# A Nanobody on UPF0102 Protein CSA52_01955: The Interface in Questions and Answers

## How the starting design sits

The target is UPF0102 protein CSA52_01955, from Pseudomonadota. The binder is a nanobody, a single antibody domain that reaches its target mainly through three loops, CDR1, CDR2 and CDR3. Structures and verdicts alike are computed from modelled interfaces, not measured, so whether any of these designs really binds is unknown.

Target sequence: MRRKGQEAEGIAESFLIEAGLSPIKRNYYCKCGEIDLIMSDKESLVFVEVRFRNNTDHGTPLESITSSKQRKIIRAAKNYLTRYHLWDRQCRIDAIGIDKKKDGSLHFDWQKNAICE

Starting design: EVQLVESGGGLVQAGESLRLSCAASGSLGRNYQAGWYRQPPGKQREGVAAIVFRDDTIYAESVKGRFAISKANAKNTVYLQMNSLRPEDTAVYYCKVFRRGDRYWGQGTQVTVSS

This is the structural model for those sequences.
Amino acid sequence: MRRKGQEAEGIAESFLIEAGLSPIKRNYYCKCGEIDLIMSDKESLVFVEVRFRNNTDHGTPLESITSSKQRKIIRAAKNYLTRYHLWDRQCRIDAIGIDKKKDGSLHFDWQKNAICE
Amino acid sequence: EVQLVESGGGLVQAGESLRLSCAASGSLGRNYQAGWYRQPPGKQREGVAAIVFRDDTIYAESVKGRFAISKANAKNTVYLQMNSLRPEDTAVYYCKVFRRGDRYWGQGTQVTVSS
């Protein structure tokens, strides 16, 4: 599970770099939670949750992050902002879904501000 | 354009409370970041409290448990409730808002806490 998630995180990171974001850190952990990717989008800090799906339904939207998972992501992001004195910067939490089809091709579903309503 | 006006500062005794207000000239909506910063005499400006993401709060360790940041979206106002004030809380307090990629600062309001 973690090994597969780390491959998906690398794929997501490459996609986001091509979309113009800059990488900062993978797999930020603290006792309160974890963040898959931390990226920069110009002045903004972007905390990214990565979801990977094999053999997916094309018409199905990316599943909402559970309330429990959202809480852990938020706690880890707040920990990061405090630890590195960055909470005066604009920031957001994004989600990116990666669908691997039977032919091996990838589809990306990038949702900005995925934890805002 | 949005203008921010702080109010509620003043001279108080240690242990008393103050509530600072930061009123916006236009609608902020619900999706904005807000923060309170302060500049103590002879020192650099420092962060006091912030609202990030969906209304999640972050506090400087020195004010945690005593100060509370909040927002009243219907009034386009950000608040800082300051309880159990100490002389070291003396500073000019500034409001900052990030909205739709733009950053706005207020003019500052003086808070002086005497022993």
């Amino acid at each position: 599970m973690r090994r597969k998630g780390q491959e998906a995180e690398g794929i997501a990171e490459s996609f986001l770099i091509e979309a113009g974001l800059s990488p900062i850190k993978r797999n930020y952990y603290c006792k309160c939670g974890e963040i898959d990717l931390i990226m920069s989008d110009k002045e903004s800090l972007v905390f990214v949750e990565v979801r990977f799906r094999n053999n997916t339904d094309h018409g199905t939207p990316l599943e909402s992050i559970t309330s429990s998972k959202q809480r852990k992501i938020i706690r880890a992001a707040k920990n990061y902002l405090t630890r590195y004195h960055l909470w005066d910067r604009q920031c957001r939490i994004d989600a990116i879904g990666i669908d691997k089809k039977k032919d091996g091709s990838l589809h990306f579903d990038w949702q900005k501000n995925a934890i805002c309503e | 354009e949005v203008q921010l006006v702080e109010s509620g500062g003043g001279l108080v005794q240690a242990g008393e409370s103050l509530r600072l207000s930061c009123a916006a000239s236009g609608s902020l909506g619900r999706n904005y970041q807000a923060g309170w910063y302060r500049q103590p005499p002879g020192k650099q400006r420092e962060g006091v409290a912030a609202i990030v993401f969906r209304d999640d709060t972050i506090y400087a360790e020195s004010v945690k448990g005593r100060f509370a940041i909040s927002k009243a979206n219907a009034k386009n106002t950000v608040y800082l409730q300051m309880n159990s004030l100490r002389p070291e809380d003396t500073a000019v307090y500034y409001c900052k808002v990030f909205r739709r990629g733009d950053r706005y600062w207020g003019q500052g309001t003086q808070v002086t806490v005497s022993s």

Residues are numbered sequentially along each chain.

In the starting model, CDR2 does much of the work. Binder Phe53 sits among target residues Phe47, Ala77, Leu81, Cys91, Arg92 and Ile93, a largely nonpolar patch between a helix and a strand. Binder Ile58 lies against Lys78, Leu81 and Trp87, and Asp56 against Ile74 and Lys78. Arg54 reaches the target's C-terminal tail at Ile115 and Cys116. From CDR1, the side chain of Gln33 hydrogen-bonds to the backbone of Arg89 and Cys91. From CDR3, Phe98 covers Asp88, Arg89 and Gln90, while Lys96 hydrogen-bonds to the backbone of Asp88.

Each design below changes the best one so far, called the template.

## CDR1 and the tip of CDR2

Q: The first design makes three changes: Gln33Asp in CDR1, with Val52Phe and Arg54Tyr in CDR2. What should they do together?

A: This design is predicted to destabilize the complex strongly, so the template is unchanged. In the template, Gln33 bonds to the target backbone at Arg89 and Cys91, Val52 touches Cys91, and Arg54 bonds to the backbone of Ile115. The model finds no reliable placement for the variant, so its new contacts cannot be read. Asp33 is shorter than glutamine and charged, which may suit this spot poorly, but the three changes cannot be separated.

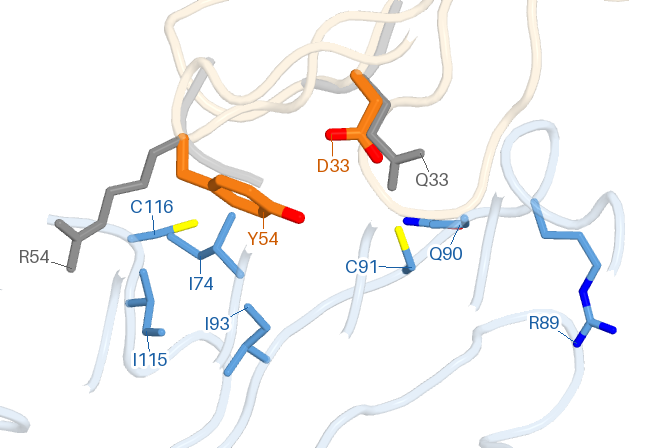
Arg54Tyr and Gln33Asp laid onto the earlier design's pose, with the old side chains gray, the new ones orange, and target residues including Arg89, Cys91, Ile115 and Cys116 blue. Throughout, dashed lines are the polar contacts of just the one model drawn; the text goes by what most predictions agree on, which may be fewer bonds.

Q: Gln33Asn keeps the amide group but shortens the side chain. How does this single change fare?

A: It is computed to be unfavorable, and the template keeps Gln33. The glutamine bonds to the backbone of target Arg89 and Cys91 and rests on Gln90. Asn33 is left with only a slight touch on Cys91. The likely reason is length: the shorter side chain seems unable to span the same gap.

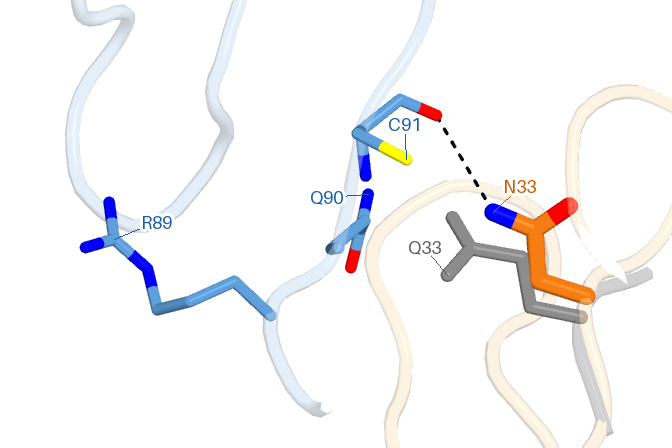
Gln33Asn beside target Arg89, Gln90 and Cys91.

Q: The next design combines Arg54Asp and Ile58Leu in CDR2 with Gly101Leu in CDR3. Does the trio help or hurt?

A: It is expected to hurt badly, and none of the three is carried forward. Arg54 holds the target's tail at Ile115 and Cys116, Ile58 covers Lys78, Leu81 and Trp87, and Gly101 only grazes Gln90. No dependable pose emerges for the variant. Arg54Asp reverses a charge near the acidic tail residue Glu117, a plausible source of repulsion, though the blame cannot be assigned to one change.

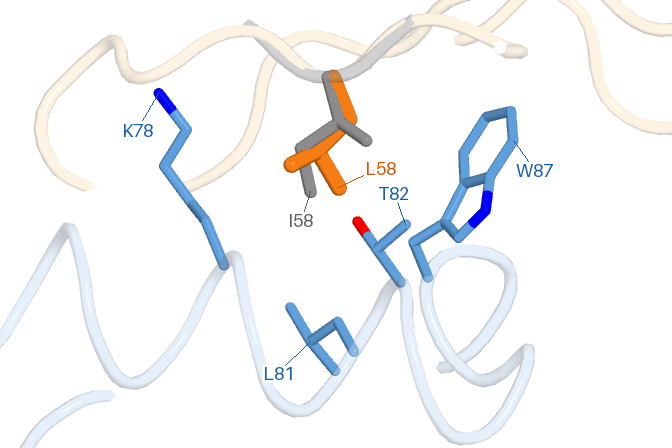
Ile58Leu laid onto the earlier design's pose, near target Lys78, Leu81, Thr82 and Trp87.

Q: What if position 54 becomes small and polar, through Arg54Ser alone?

A: This change is predicted to stabilize the complex, and Ser54 enters the template. Arginine bonds to the backbone of target Ile115 and touches Cys116. The serine side chain instead bonds to the backbone of Cys116 and Glu117 and rests against both. A smaller side chain probably fits more closely against the tail.

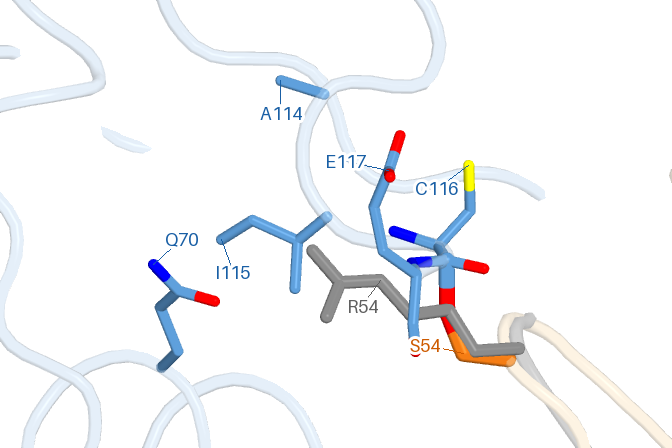
Arg54Ser facing the target's tail, including Ile115, Cys116 and Glu117.

Q: Now Phe53Ile and Ile58Leu in CDR2 are joined by Phe98Gln in CDR3. What is the verdict?

A: The design is computed to be highly unfavorable, and the template stays put. Phe53 fills the patch formed by target Phe47, Ala77, Leu81, Cys91, Arg92 and Ile93, while Phe98 covers Asp88, Arg89 and Gln90. The variant's pose is too uncertain to show what replaces these contacts. Two aromatic rings disappear at once, which may cost much of the buried surface, but Ile58Leu is also present and no change is tested alone.

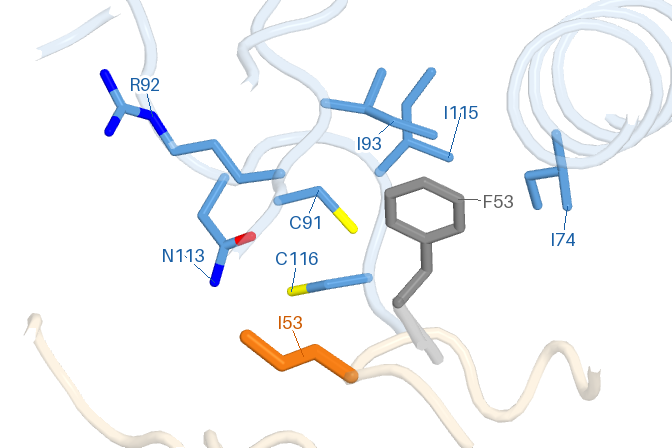
Phe53Ile laid onto the earlier design's pose, near target residues including Ile74, Cys91, Arg92 and Ile93.

## The end of CDR3 and the helix side of CDR2

Q: Arg103, near the end of CDR3, lies close to target Glu43. What follows from Arg103Phe?

A: This single change is predicted to destabilize the complex strongly, so Arg103 remains. Arginine makes only a light contact with Glu43, and Phe103 makes no lasting contact with the target at all. Elsewhere, Phe53 loses Leu81 and Ser54 loses its packing on Glu117. Removing a positive charge near an acidic residue is a reasonable partial explanation, although so light a contact hardly accounts for so large a drop.

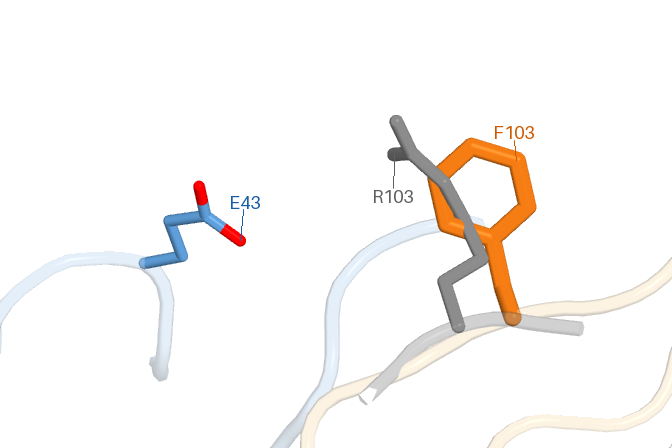
Arg103Phe near target Glu43.

Q: Two CDR2 changes come next, Phe53Leu and Thr57Ile. How does the pair perform?

A: It is expected to hurt severely, and both original residues stay. Phe53 occupies the mainly nonpolar patch between helix and strand, while the backbone of Thr57 hydrogen-bonds to target Lys78. The variant has no trustworthy pose from which to read new contacts. Leucine is nonpolar but lacks the flat aromatic ring, which may leave the patch less well filled; the share due to Thr57Ile is unknown.

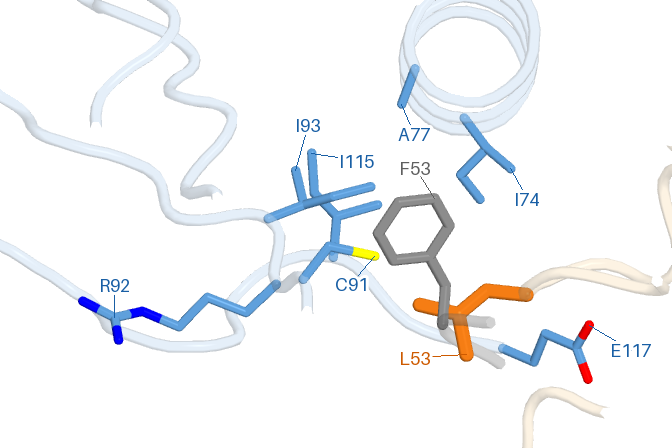
Phe53Leu near target residues including Ala77, Cys91, Arg92 and Ile93.

Q: Asp56Trp puts a large ring beside the helix, and Arg103His alters the end of CDR3. Do they improve the fit?

A: The pair is computed to be strongly unfavorable, and neither change is kept. Asp56 touches target Ile74 and forms a salt bridge with Lys78. Trp56 gives up that charge pairing but spreads over Ala77, Lys78, Ile93 and Glu117, while His103 moves onto Asp88. Meanwhile Gln33 loses its bond to Cys91 and Phe53 its contact with Ala77. Tryptophan's bulk may push neighbouring residues out of place, but His103 could contribute too.

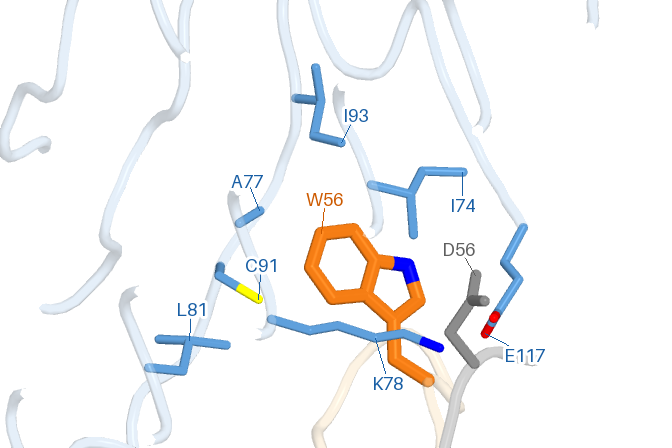
Asp56Trp among target residues including Ile74, Ala77, Lys78, Ile93 and Glu117.

Q: Ser54Gly removes a side chain, and Asp56Asn removes a charge. What do these two CDR2 changes do together?

A: Together they are predicted to stabilize the complex, so Gly54 and Asn56 join the template. On paper much is lost: Ser54's bonds to the tail shrink to a faint touch on Cys116, and Asn56 keeps Ile74 but not the salt bridge with Lys78. In return, Phe53 gains Lys78 and Ala60 gains Trp87. These contacts do not fully explain the gain, nor do they show which change matters more.

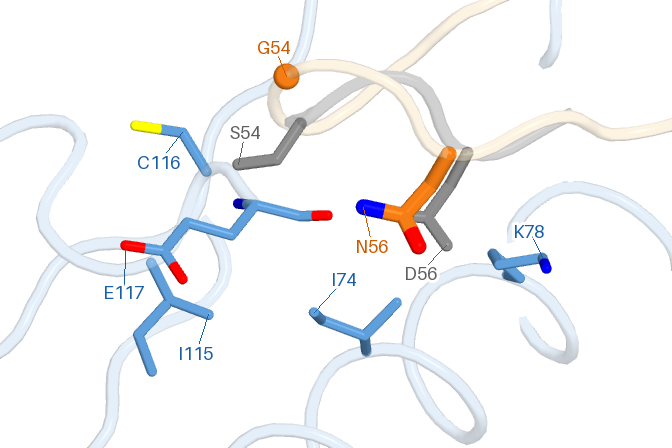
Asp56Asn and Ser54Gly near target Ile74, Lys78, Ile115, Cys116 and Glu117.

Q: Asn56Tyr brings an aromatic ring to the helix side, and Lys96Arg swaps one positive residue for another in CDR3. Help or harm?

A: Great harm is expected, and the template keeps Asn56 and Lys96. Tyr56 still touches target Ile74 and adds Glu117. Arg96 preserves the bond to the backbone of Asp88 and also packs against that residue. Yet Phe53 loses Lys78 and Ala60 loses Trp87. Tyrosine's size may disturb the neighbouring contacts, although the arginine cannot be excluded as a cause.

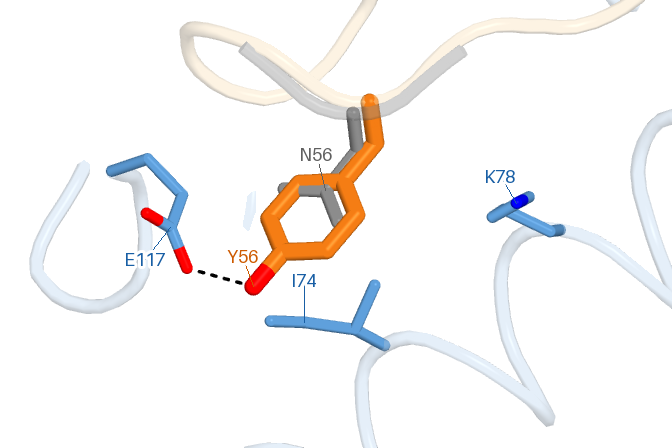
Asn56Tyr near target Ile74, Lys78 and Glu117.

## Where the three loops meet the target's edge

Q: Gln33Glu in CDR1 adds a negative charge, and Phe98Tyr in CDR3 adds a hydroxyl. What comes of the combination?

A: This design is predicted to destabilize the complex strongly; the template does not move. Glu33 keeps the bond to the backbone of target Cys91 but loses the one to Arg89. Tyr98 retains all of phenylalanine's contacts with Asp88, Arg89 and Gln90, and adds a bond to the backbone of Asp88. The visible contacts therefore look nearly intact and do not explain the size of the fall.

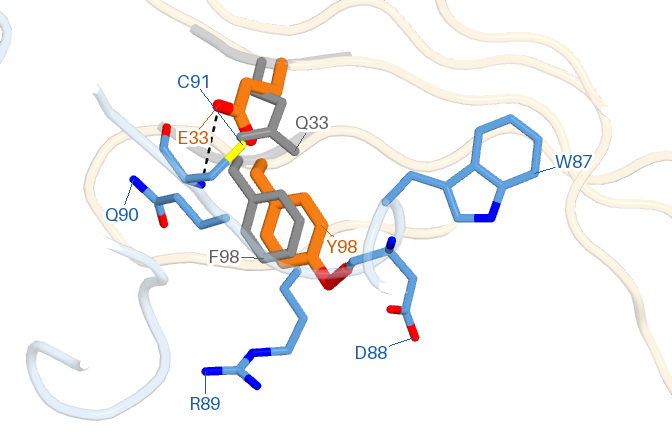
Phe98Tyr and Gln33Glu near target Trp87, Asp88, Arg89, Gln90 and Cys91.

Q: Three changes arrive together: Asp55Ser and Ile58Leu in CDR2, and Arg100Gly in CDR3. Where does this design land?

A: It is computed to be favorable, and all three enter the template. Ser55, like Asp55, only brushes target Glu117, and Leu58 keeps the same partners as isoleucine: Lys78, Leu81 and Trp87. The clearest new contact is at position 100, where arginine has no steady partner but the glycine backbone hydrogen-bonds to Gln90. Removing Asp55's negative charge near Glu117 may also ease repulsion. The gain belongs to the trio, not to any one member.

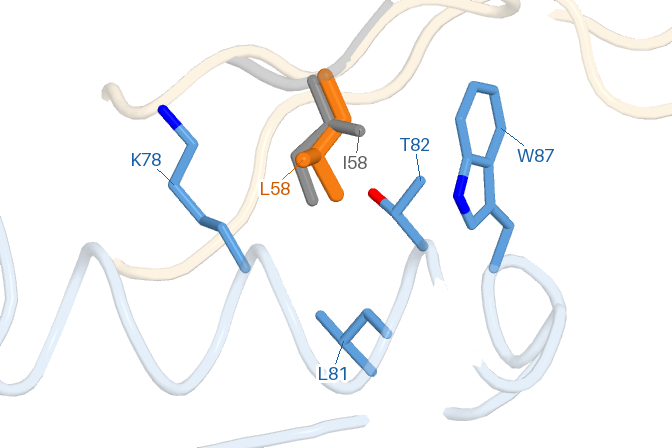
Ile58Leu near target Lys78, Leu81, Thr82 and Trp87.

Q: Asn31Thr exchanges one small polar residue for another in CDR1. Does it matter?

A: It is predicted to be neutral, leaving stability about the same, so the template keeps Asn31. Asparagine barely meets target Cys116, and Thr31 has an equally slight contact with Asn113. A residue with so little contact probably has little influence here.

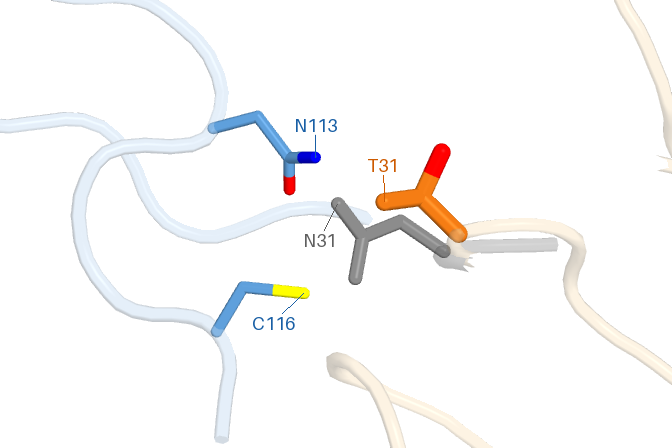
Asn31Thr near target Asn113 and Cys116.

Q: Gln33Asn returns on the newer template, now with Ser55Tyr in CDR2. What is expected?

A: The pair is expected to hurt, and the template is retained. Asn33 still bonds to the backbone of target Cys91 but loses Arg89 and the packing on Gln90. Tyr55, despite its size, makes no more than serine's slight contact with Glu117. Lys96 gains a salt bridge with Asp88, which evidently does not compensate in the prediction. The shorter reach of Asn33 is a likely factor, in line with its result alone on an earlier template, but Tyr55's part is unresolved.

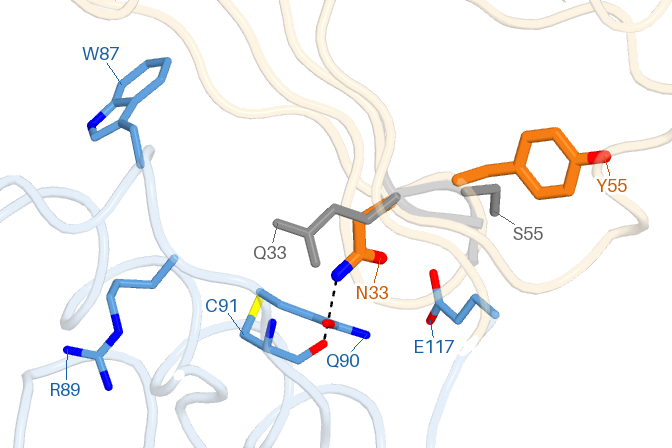
Gln33Asn and Ser55Tyr near target residues including Arg89, Gln90, Cys91 and Glu117.

## The hydrophobic patch and its surroundings

Q: Phe53Tyr, Asn56Tyr and Tyr59Arg all fall in CDR2. How does the loop tolerate them?

A: The design is computed to be very unfavorable, and none of the changes is adopted. Phe53 packs on seven target residues, from Phe47 to Ile93, and its backbone bonds to the backbone of Glu117. Asn56 touches Ile74 and Lys78, while Tyr59 skims Trp87. The variant's placement is not reliable enough to describe. Tyr53 keeps the ring but brings a polar hydroxyl to a mostly nonpolar patch, one possible cost among three changes.

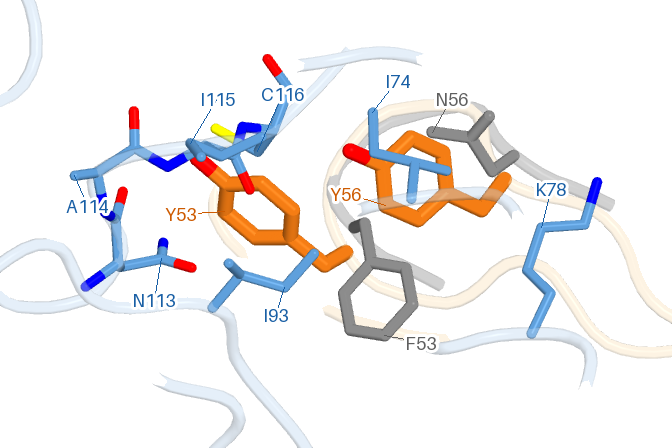
Phe53Tyr and Asn56Tyr laid onto the earlier design's pose, near target residues including Ile74, Lys78, Ile93 and Cys116.

Q: Gln33Asn in CDR1, Val52Phe in CDR2 and Gly100Arg in CDR3 touch all three loops. What is the result?

A: This design is predicted to destabilize the complex strongly, and the template holds. Asn33 keeps its bond to target Cys91 but not to Arg89. Phe52 loses valine's contact with Cys91, Arg100 loses the backbone bond to Gln90, and Phe53 gives up Lys78 and Leu81. Phenylalanine's extra bulk at position 52 may be hard to fit, but the losses are spread across the design and cannot be apportioned.

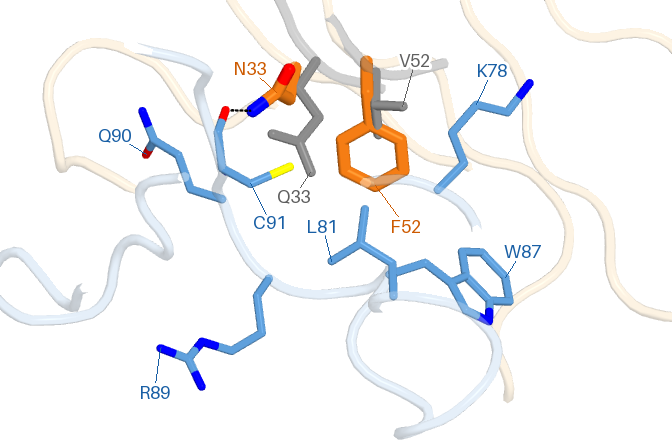
Gln33Asn and Val52Phe near target residues including Leu81, Arg89, Gln90 and Cys91.

Q: What does Gln33Glu do by itself?

A: It is computed to be unfavorable, and Gln33 stays in the template. Glu33 still packs on target Gln90 and bonds to the backbone of Cys91, but the bond to Arg89 is gone. Lys96 gains a salt bridge with Asp88, while Ala60 loses Trp87. Glutamate is about as long as glutamine, so its negative charge, rather than its reach, is the likelier problem.

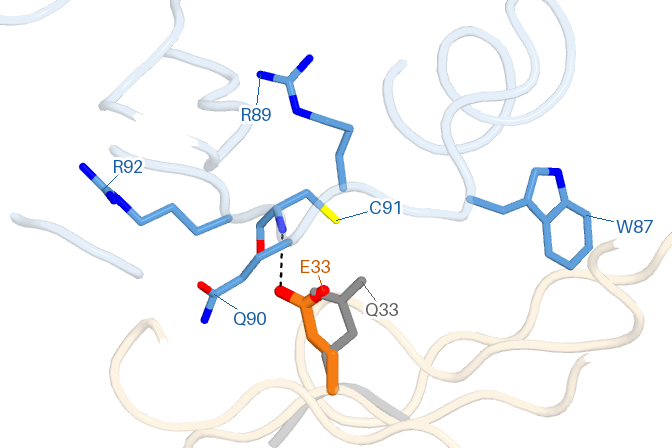
Gln33Glu near target Trp87, Arg89, Gln90, Cys91 and Arg92.

Q: Gln33Thr and Phe98Thr place threonine in both CDR1 and CDR3. Can it serve at either position?

A: The pair is expected to hurt greatly, so both original residues remain. Thr33 has only a marginal contact with target Cys91, and Thr98 keeps Gln90 but loses Asp88 and Arg89. Tyr37 gains Trp87, a small return. Both replacements are smaller than the residues they displace, which probably leaves less of the target covered, though their separate costs are unknown.

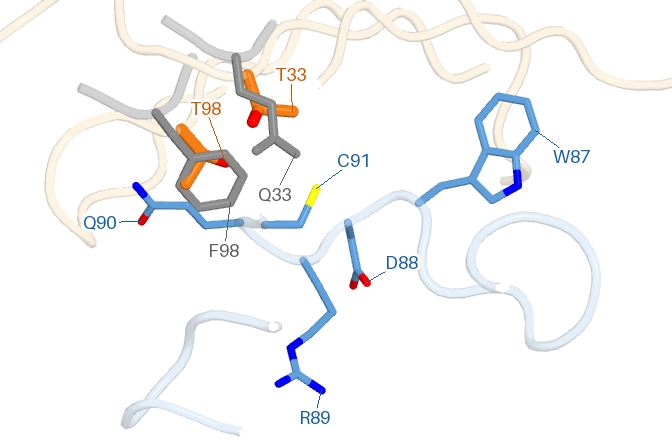
Gln33Thr and Phe98Thr near target Trp87, Asp88, Arg89, Gln90 and Cys91.

Q: Ser55Asp and Leu58Ile restore two earlier CDR2 residues, while Phe98Ala trims CDR3. Is anything gained?

A: No; the design is predicted to destabilize the complex, and the template stands. Ile58 keeps leucine's contacts with target Lys78, Leu81 and Trp87. Asp55 puts a negative charge near Glu117, and Ala98 touches only Gln90, losing Asp88 and Arg89. New backbone bonds involving Gly101 and Gln90 do not rescue the prediction. The lost aromatic ring is a plausible contributor, but the changes are not separated.

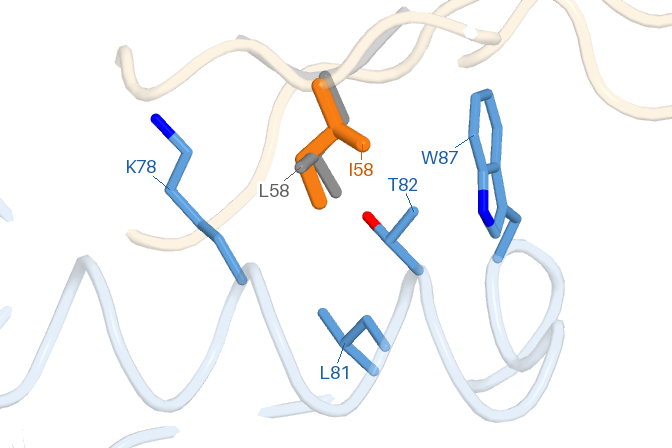
Leu58Ile near target Lys78, Leu81, Thr82 and Trp87.

## The whole interface

The best design is the last template, which carries Arg54Gly, Asp55Ser, Asp56Asn, Ile58Leu and Arg100Gly relative to the start. It is predicted to stabilize the complex far more than the starting design does, with a confidently modelled interface.

Final design: EVQLVESGGGLVQAGESLRLSCAASGSLGRNYQAGWYRQPPGKQREGVAAIVFGSNTLYAESVKGRFAISKANAKNTVYLQMNSLRPEDTAVYYCKVFRGGDRYWGQGTQVTVSS

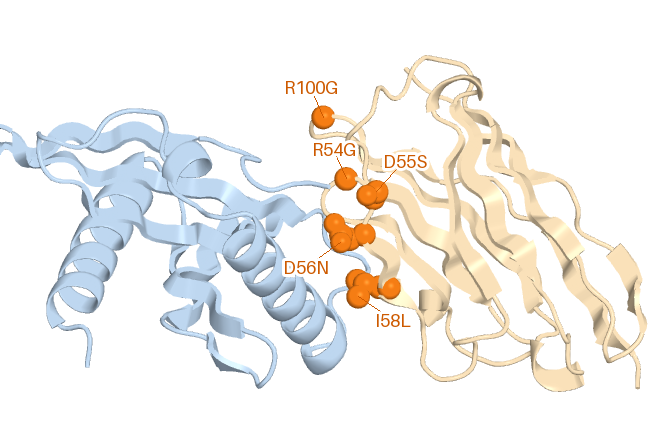
The whole final complex, with the target pale blue, the binder pale orange, and the side chains that differ from the start shown as orange spheres.

## What this target wants from a binder

The predictions favor a nonpolar aromatic residue at binder position 53, set into the patch around target Ala77, Leu81, Cys91 and Ile93. Isoleucine, leucine and tyrosine all appear there in strongly disfavored designs, though always with other changes. Position 98 seems to want phenylalanine over Asp88, Arg89 and Gln90; glutamine, tyrosine, threonine and alanine all occur in disfavored combinations.

Position 33 calls for glutamine, with both its length and its neutral amide. Asparagine and glutamate are each unfavorable alone, and aspartate and threonine appear only in designs that fare badly.

Near the target's tail, small residues are favored at position 54: serine helps alone, and glycine helps alongside Asn56. Serine at 55 belongs to a favorable trio, while extra negative charge near Glu117 is best avoided. At 56, asparagine is the favored choice so far, and large aromatic rings appear only in poor designs. Leucine at 58 suits the surface formed by Lys78, Leu81 and Trp87, but its advantage over isoleucine is not isolated.

In CDR3, keep Arg103, which pairs with Glu43 in the final model and whose replacement by phenylalanine is strongly unfavorable. Keep Lys96 at Asp88 as well, and glycine at 100, where its backbone meets Gln90, though neither is tested alone. Above all, a longer contact list is no guarantee: several designs gain contacts and are still predicted to bind less well.